# Fitting a minibinder to a carboxymuconolactone decarboxylase-like protein

The surface covered by the binder consists of helices and neighboring loops, where charged and polar side chains mix with a few aromatic and aliphatic ones. It belongs to the target, a bacterial carboxymuconolactone decarboxylase-like domain-containing protein. All structures and binding outcomes here come from computation, not measurement.

Target sequence: MSQPVHEFTLDALEWHPYVKPVDLATATPEQLSALKVTPSNTKVSAYVLVLANEAEALNERTPLFNDIMYSDGGLSRGGREIGALAASFVNHCIYCAAVHANRYIQLEKRPEVVDAIYKNGLDADLPDFEQALFNFGVDLTAHPDNVGVYQFYHLREIGLDDLEILDLIHSIAIFGWANRLMHTLGEPHRKE

Starting binder, 63 residues in three helices: SERRREKIAFAREFLAAHGFSPEEIEEVIQKMDNEAFFDDDDDDDQEEDIINFLEYVVRKHRQ

Each trial makes several replacements in the working design, the best binder so far. Residues belong to the binder unless assigned to the target.

## Trial 1: I29L/D41I/E48Q

With I29L/D41I/E48Q, the binder is predicted to be about as tight as the working design. Loop residue 41 trades a hydrogen bond to target Q106 for packing against it. Q48, like the glutamate before it, hydrogen-bonds to target S45, now through that residue's backbone. Position 29 makes no lasting contact either way. The replacements are not kept.

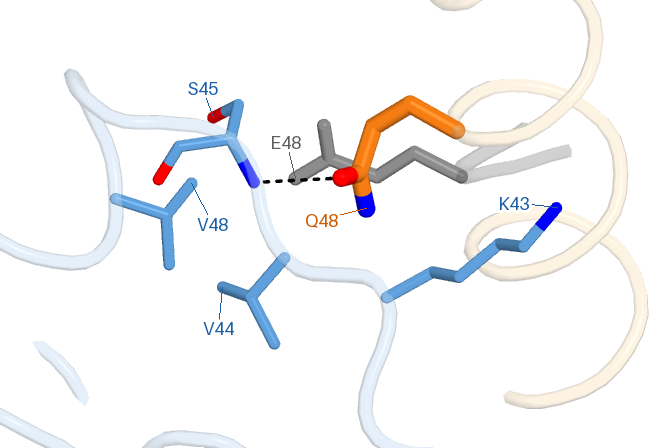
E48Q is shown with the old side chain gray, the new one orange, and target K43, V44, S45 and V48 blue. The close-ups each come from a single predicted structure, whose polar contacts are dashed; the text goes by what most predictions agree on, which may be fewer bonds.

## Trial 2: K31R/D45S/D49L

Applying K31R/D45S/D49L yields a looser predicted binder. In helix 3, D49 hydrogen-bonds to target Y70 and forms a salt bridge with target R103; leucine can do neither. S45 loses hydrogen bonds to target Y95 and R103, while R31 preserves the bridge to target D72. The missing polar contacts probably explain the decline.

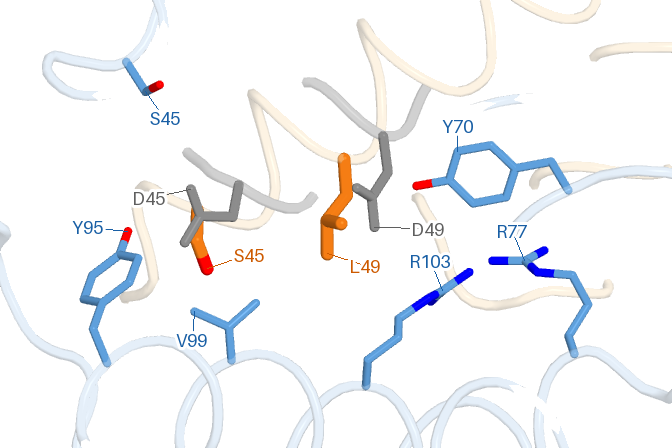
D45S and D49L appear with target Y70, Y95, V99 and R103.

## Trial 3: D44E/D45G/E48F

As a result of D44E/D45G/E48F, predicted affinity is neither gained nor lost. Position 44 gives up its salt bridge to target K43, and glycine loses the hydrogen bonds of D45. F48 packs against target K43, V44 and S45, which may compensate. Neither aspartate seems essential, but the working design stands.

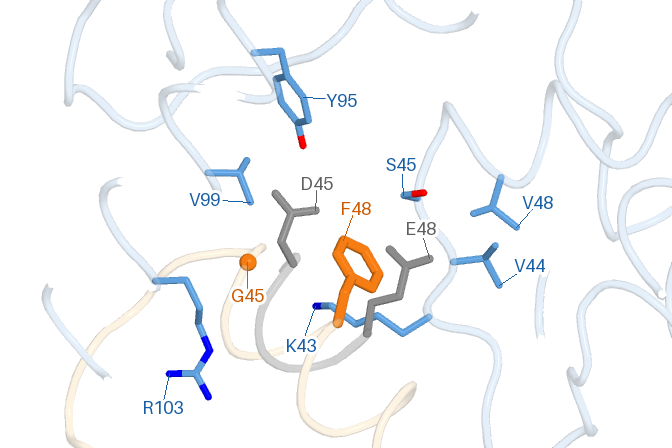
E48F and D45G are drawn with target K43, V44, S45, Y95 and V99.

## Trial 4: R3L/E35R/E47I

Variant R3L/E35R/E47I shows essentially no change in computed affinity. Reversing the charge at 35, in helix 2, switches its partner from target R77 to target D72, so either charge finds a match. I47 loses the bridge to target K43, and position 3 stays off the interface. Nothing is carried forward.

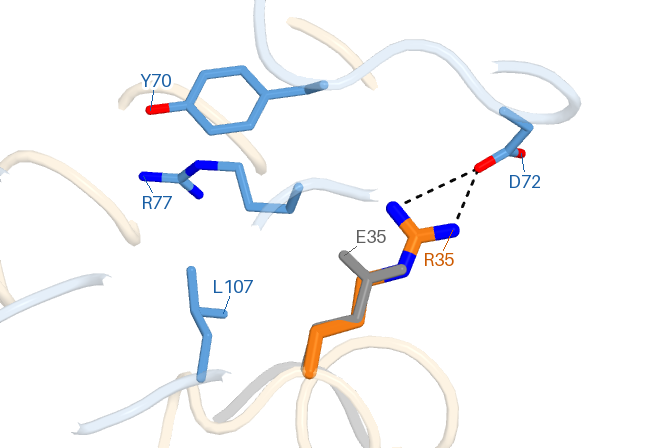
E35R is shown with target D72 and R77.

## Trial 5: D39E/Q46I/I51R

The D39E/Q46I/I51R variant's modelled engagement with the target remains steady. E39 retains the salt bridge to target K109, and I46 rests against target R103, which glutamine only grazes. R51 still contacts target N41 and adds hydrogen bonds to the backbone of target L35 and K43. These extra contacts bring no evident benefit, and the variant is set aside.

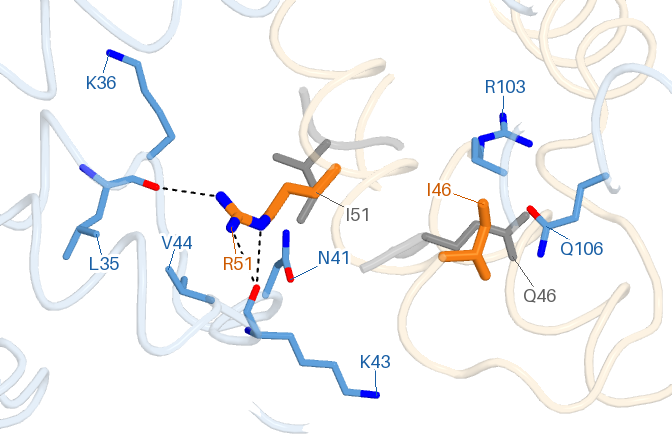
I51R and Q46I appear with target L35, N41, K43 and R103.

## Trial 6: E35L/D41P/D49L

If E35L/D41P/D49L goes ahead, the working design is expected to remain by far the better binder. The variant has no reliable placement on the target. It removes acids that engage target R77, Q106, Y70 and R103, and shares D49L with trial 2, which casts suspicion on that replacement.

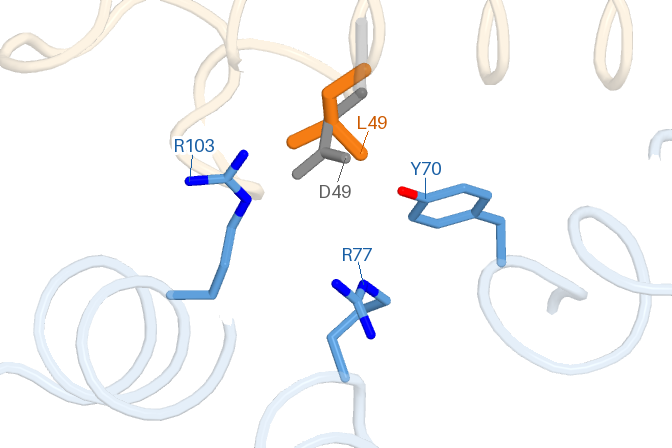
D49L is drawn with target Y70, R77 and R103.

## Trial 7: E48Q/D49E/F53Y

With E48Q/D49E/F53Y, predicted binding is about as tight as before. E49 keeps the aspartate's contacts and also reaches target R77, although it approaches the like charge of target E81. Y53 lies against target Y70 as phenylalanine does, and Q48 adds contact with target V48. A longer acid at 49 thus seems tolerated, though the working design is unchanged.

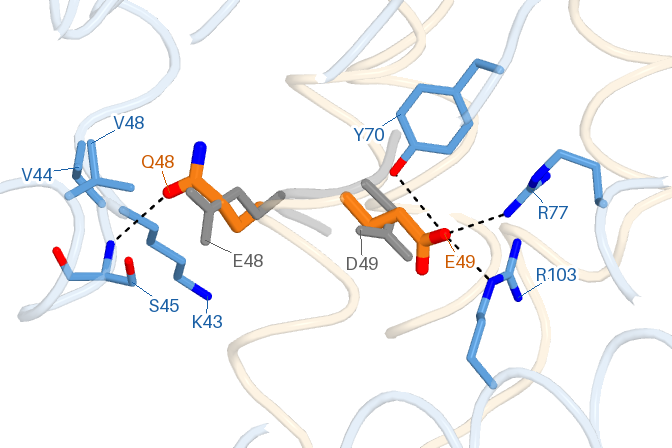
D49E and E48Q are shown with target S45, V48, Y70, R77 and R103.

## Trial 8: E47D/E48Q/F53Y

Applying E47D/E48Q/F53Y yields a binder computed to be equivalent to the working design. Q48 and Y53 behave as in trial 7, while the shorter D47 loses the salt bridge to target K43. That bridge again looks dispensable. The variant is not adopted.

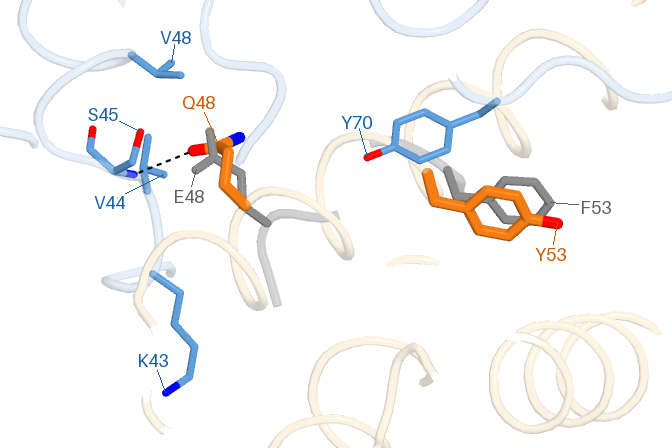
E48Q and F53Y appear with target S45, V48 and Y70.

## Trial 9: K31E/Q46N/I51F

As a result of K31E/Q46N/I51F, predicted affinity hardly moves. E31 turns a salt bridge with target D72 into a meeting of like charges, F51 shifts packing from target N41 to target K36, and N46 only brushes target Q106. Either the repulsion costs little or other contacts offset it. The working design stays.

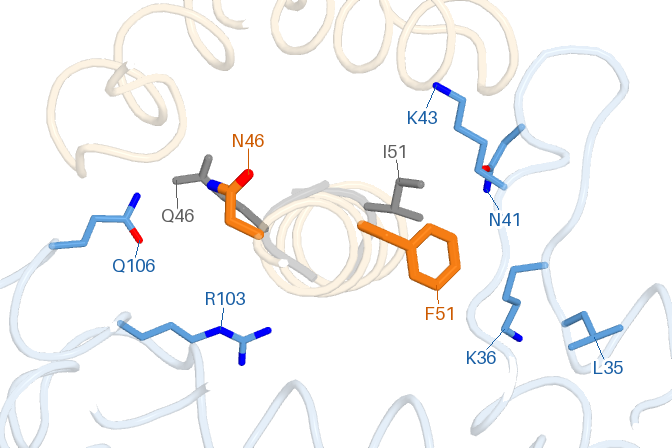
I51F and Q46N are drawn with target K36, N41, R103 and Q106.

## Trial 10: E35R/D49P/E55Q

Variant E35R/D49P/E55Q shows a large loss in computed affinity. Its bound arrangement is too uncertain to assign contacts. Since E35R is tolerated in trial 4, D49P is a likelier cause: proline removes the acid facing target Y70 and R103 and tends to disrupt helices. The effect of E55Q, at a position beside target K36, cannot be separated.

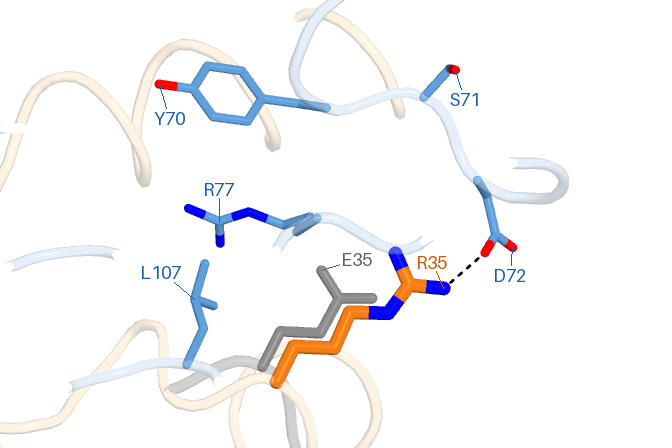
E35R is shown with target Y70, D72 and R77.

## Trial 11: A17E/F53Y/E55M

The A17E/F53Y/E55M variant's engagement with the target is predicted to intensify. In helix 1, A17 has no steady partner, whereas E17 lies against target P39 and hydrogen-bonds to the side chain and backbone of target S40. Y53 and M55 preserve packing against target Y70 and K36, respectively. The new hold on the target loop is the most plausible source of the gain, though it is not isolated. This becomes the working design.

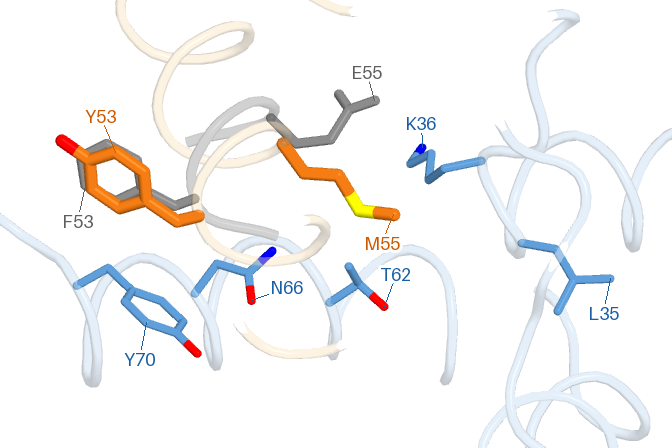
E55M and F53Y appear with target K36, N66 and Y70.

## Trial 12: A36K/F37L/Y56A

Should A36K/F37L/Y56A go ahead, the working design is expected to be much the stronger binder. No dependable complex emerges for the variant. Y56, in helix 3, spreads across target N66, D67, Y70 and S71, a surface alanine is too small to cover. Losing the ring of loop residue F37, beside target Y70 and R77, may also hurt.

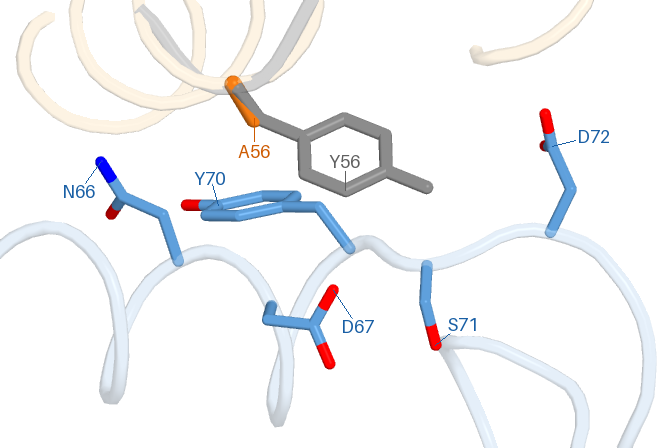
Y56A, overlaid on the earlier design's pose, is drawn with target N66, D67, Y70 and S71.

## Trial 13: K31Q/Q46L/Y56I

With K31Q/Q46L/Y56I, the binder is predicted to be far looser than the working design. Its position on the target is again unresolved. Positions 31 and 46 tolerate other changes, which points toward Y56I: branched isoleucine probably cannot reproduce the broad, flat contact of tyrosine.

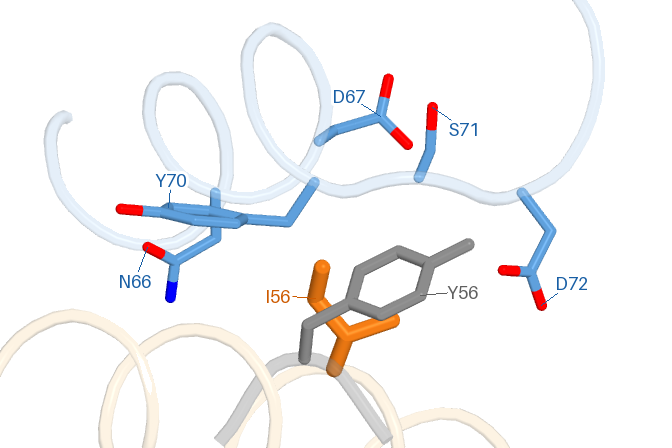
Y56I is shown with target N66, D67, Y70 and S71.

## Trial 14: F10H/E17S/Y56Q

Applying F10H/E17S/Y56Q yields a much weaker predicted binder. Of the tyrosine's partners, Q56 retains only target N66. Meanwhile, H10 loses contact with target N41, and S17 with target P39 and S40. Both helix 1 and helix 3 give up contacts, so they may share the blame.

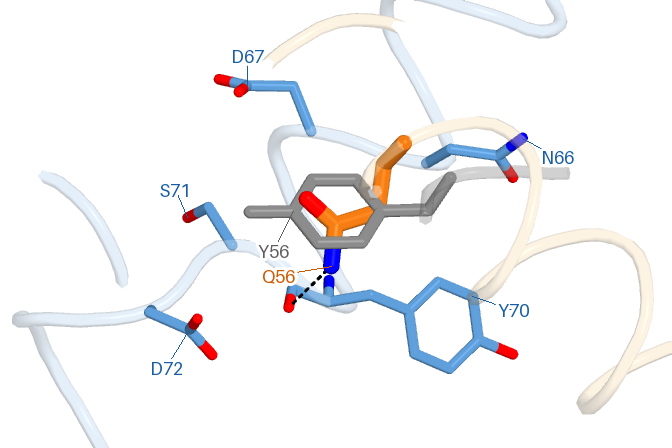
Y56Q appears with target N66, D67, Y70 and S71.

## Trial 15: F14Y/D45A/M55Q

As a result of F14Y/D45A/M55Q, predicted affinity is gained. Q55 keeps the packing against target K36 and adds a hydrogen bond to target N66 through its amide. A45 settles against nonpolar target V99, replacing an aspartate that by now only skims the surface. Y14 maintains contact with target N41. Better-matched polarity at 45 and 55 may explain the gain, and all three replacements are carried forward.

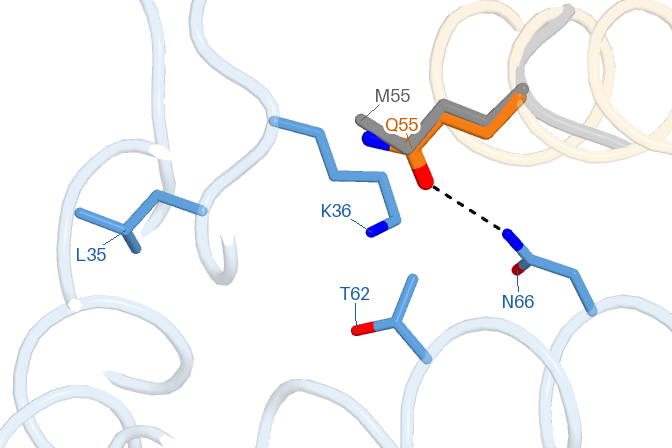
M55Q is drawn with target K36, T62 and N66.

## Trial 16: E47Q/D49L/Y56S

Variant E47Q/D49L/Y56S shows a steep fall in computed affinity. L49 still touches target R103 but loses the salt bridges to target R77 and R103 and the hydrogen bond to target Y70. S56 scarcely reaches the tyrosine's patch, and Q47 drops the bridge to target K43. Earlier trials suggest that positions 49 and 56 account for most of the loss.

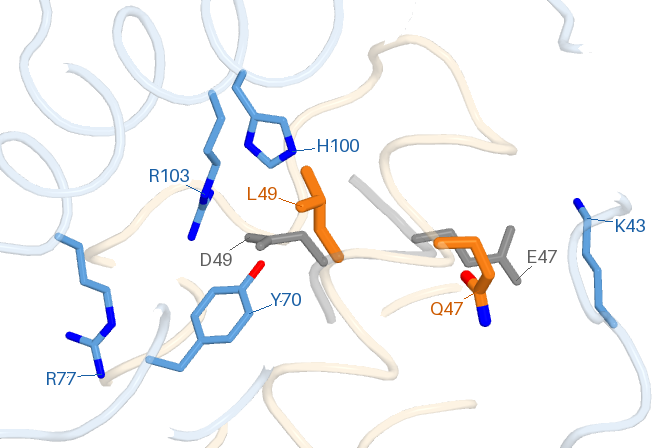
D49L and E47Q are shown with target K43, Y70, R77 and R103.

## Trial 17: D39L/Q46L/D49E

If D39L/Q46L/D49E goes ahead, the working design is predicted to be outperformed. L39 exchanges a salt bridge with target K109 for packing against target Q106, and L46 gains contact with target R103. E49 preserves the bonds to target Y70, R77 and R103 despite nearby target E81. Because D49E brings no evident gain in trial 7, the leucines may be helping, by covering the carbon stems of long polar side chains. All three replacements are kept.

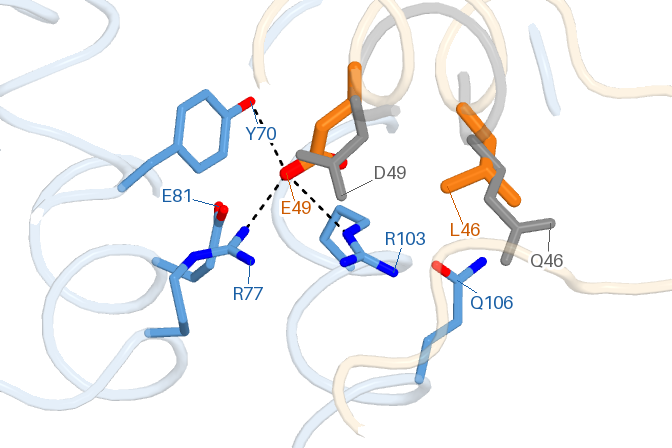
D49E and Q46L appear with target Y70, R77, E81 and R103.

## The resulting design

The best design comes from trial 17 and is predicted to bind far better than the start, with a confidently modelled interface. Its net replacements are F14Y/A17E/D39L/D45A/Q46L/D49E/F53Y/E55Q.

Final sequence: SERRREKIAFAREYLAEHGFSPEEIEEVIQKMDNEAFFLDDDDDALEEEIINYLQYVVRKHRQ

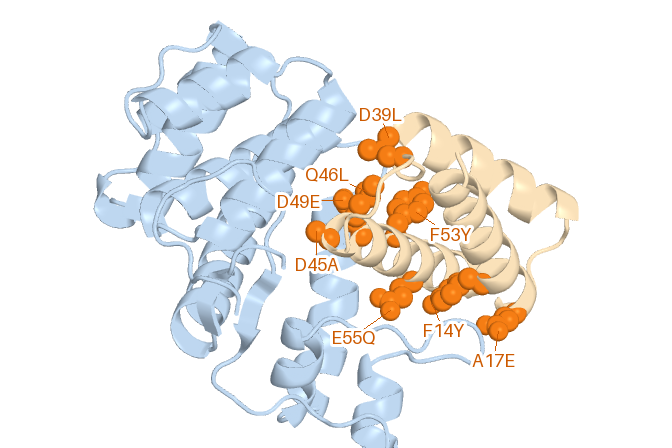
The whole final complex shows the target in pale blue, the binder in pale orange, and side chains that differ from the start as orange spheres.

## What this target wants from a binder

The predictions favor two anchors on helix 3: an aspartate or glutamate at 49, facing target Y70, R77 and R103, and a tyrosine at 56, lying across target N66, D67, Y70 and S71. Avoid leucine or proline at 49 and nonaromatic residues at 56. Every such variant tried loses predicted affinity, although none tests the replacement alone.

Around these anchors, the predictions favor glutamate at 17 to hydrogen-bond with target T38 and S40, glutamine at 55 for target N66, alanine at 45 against target V99, and leucines at 39 and 46 against target Q106 and R103. These preferences are inferred from grouped replacements. The salt bridges at 31, 35, 44 and 47 appear more negotiable, provided that the acid at 49 and the ring at 56 stay in place.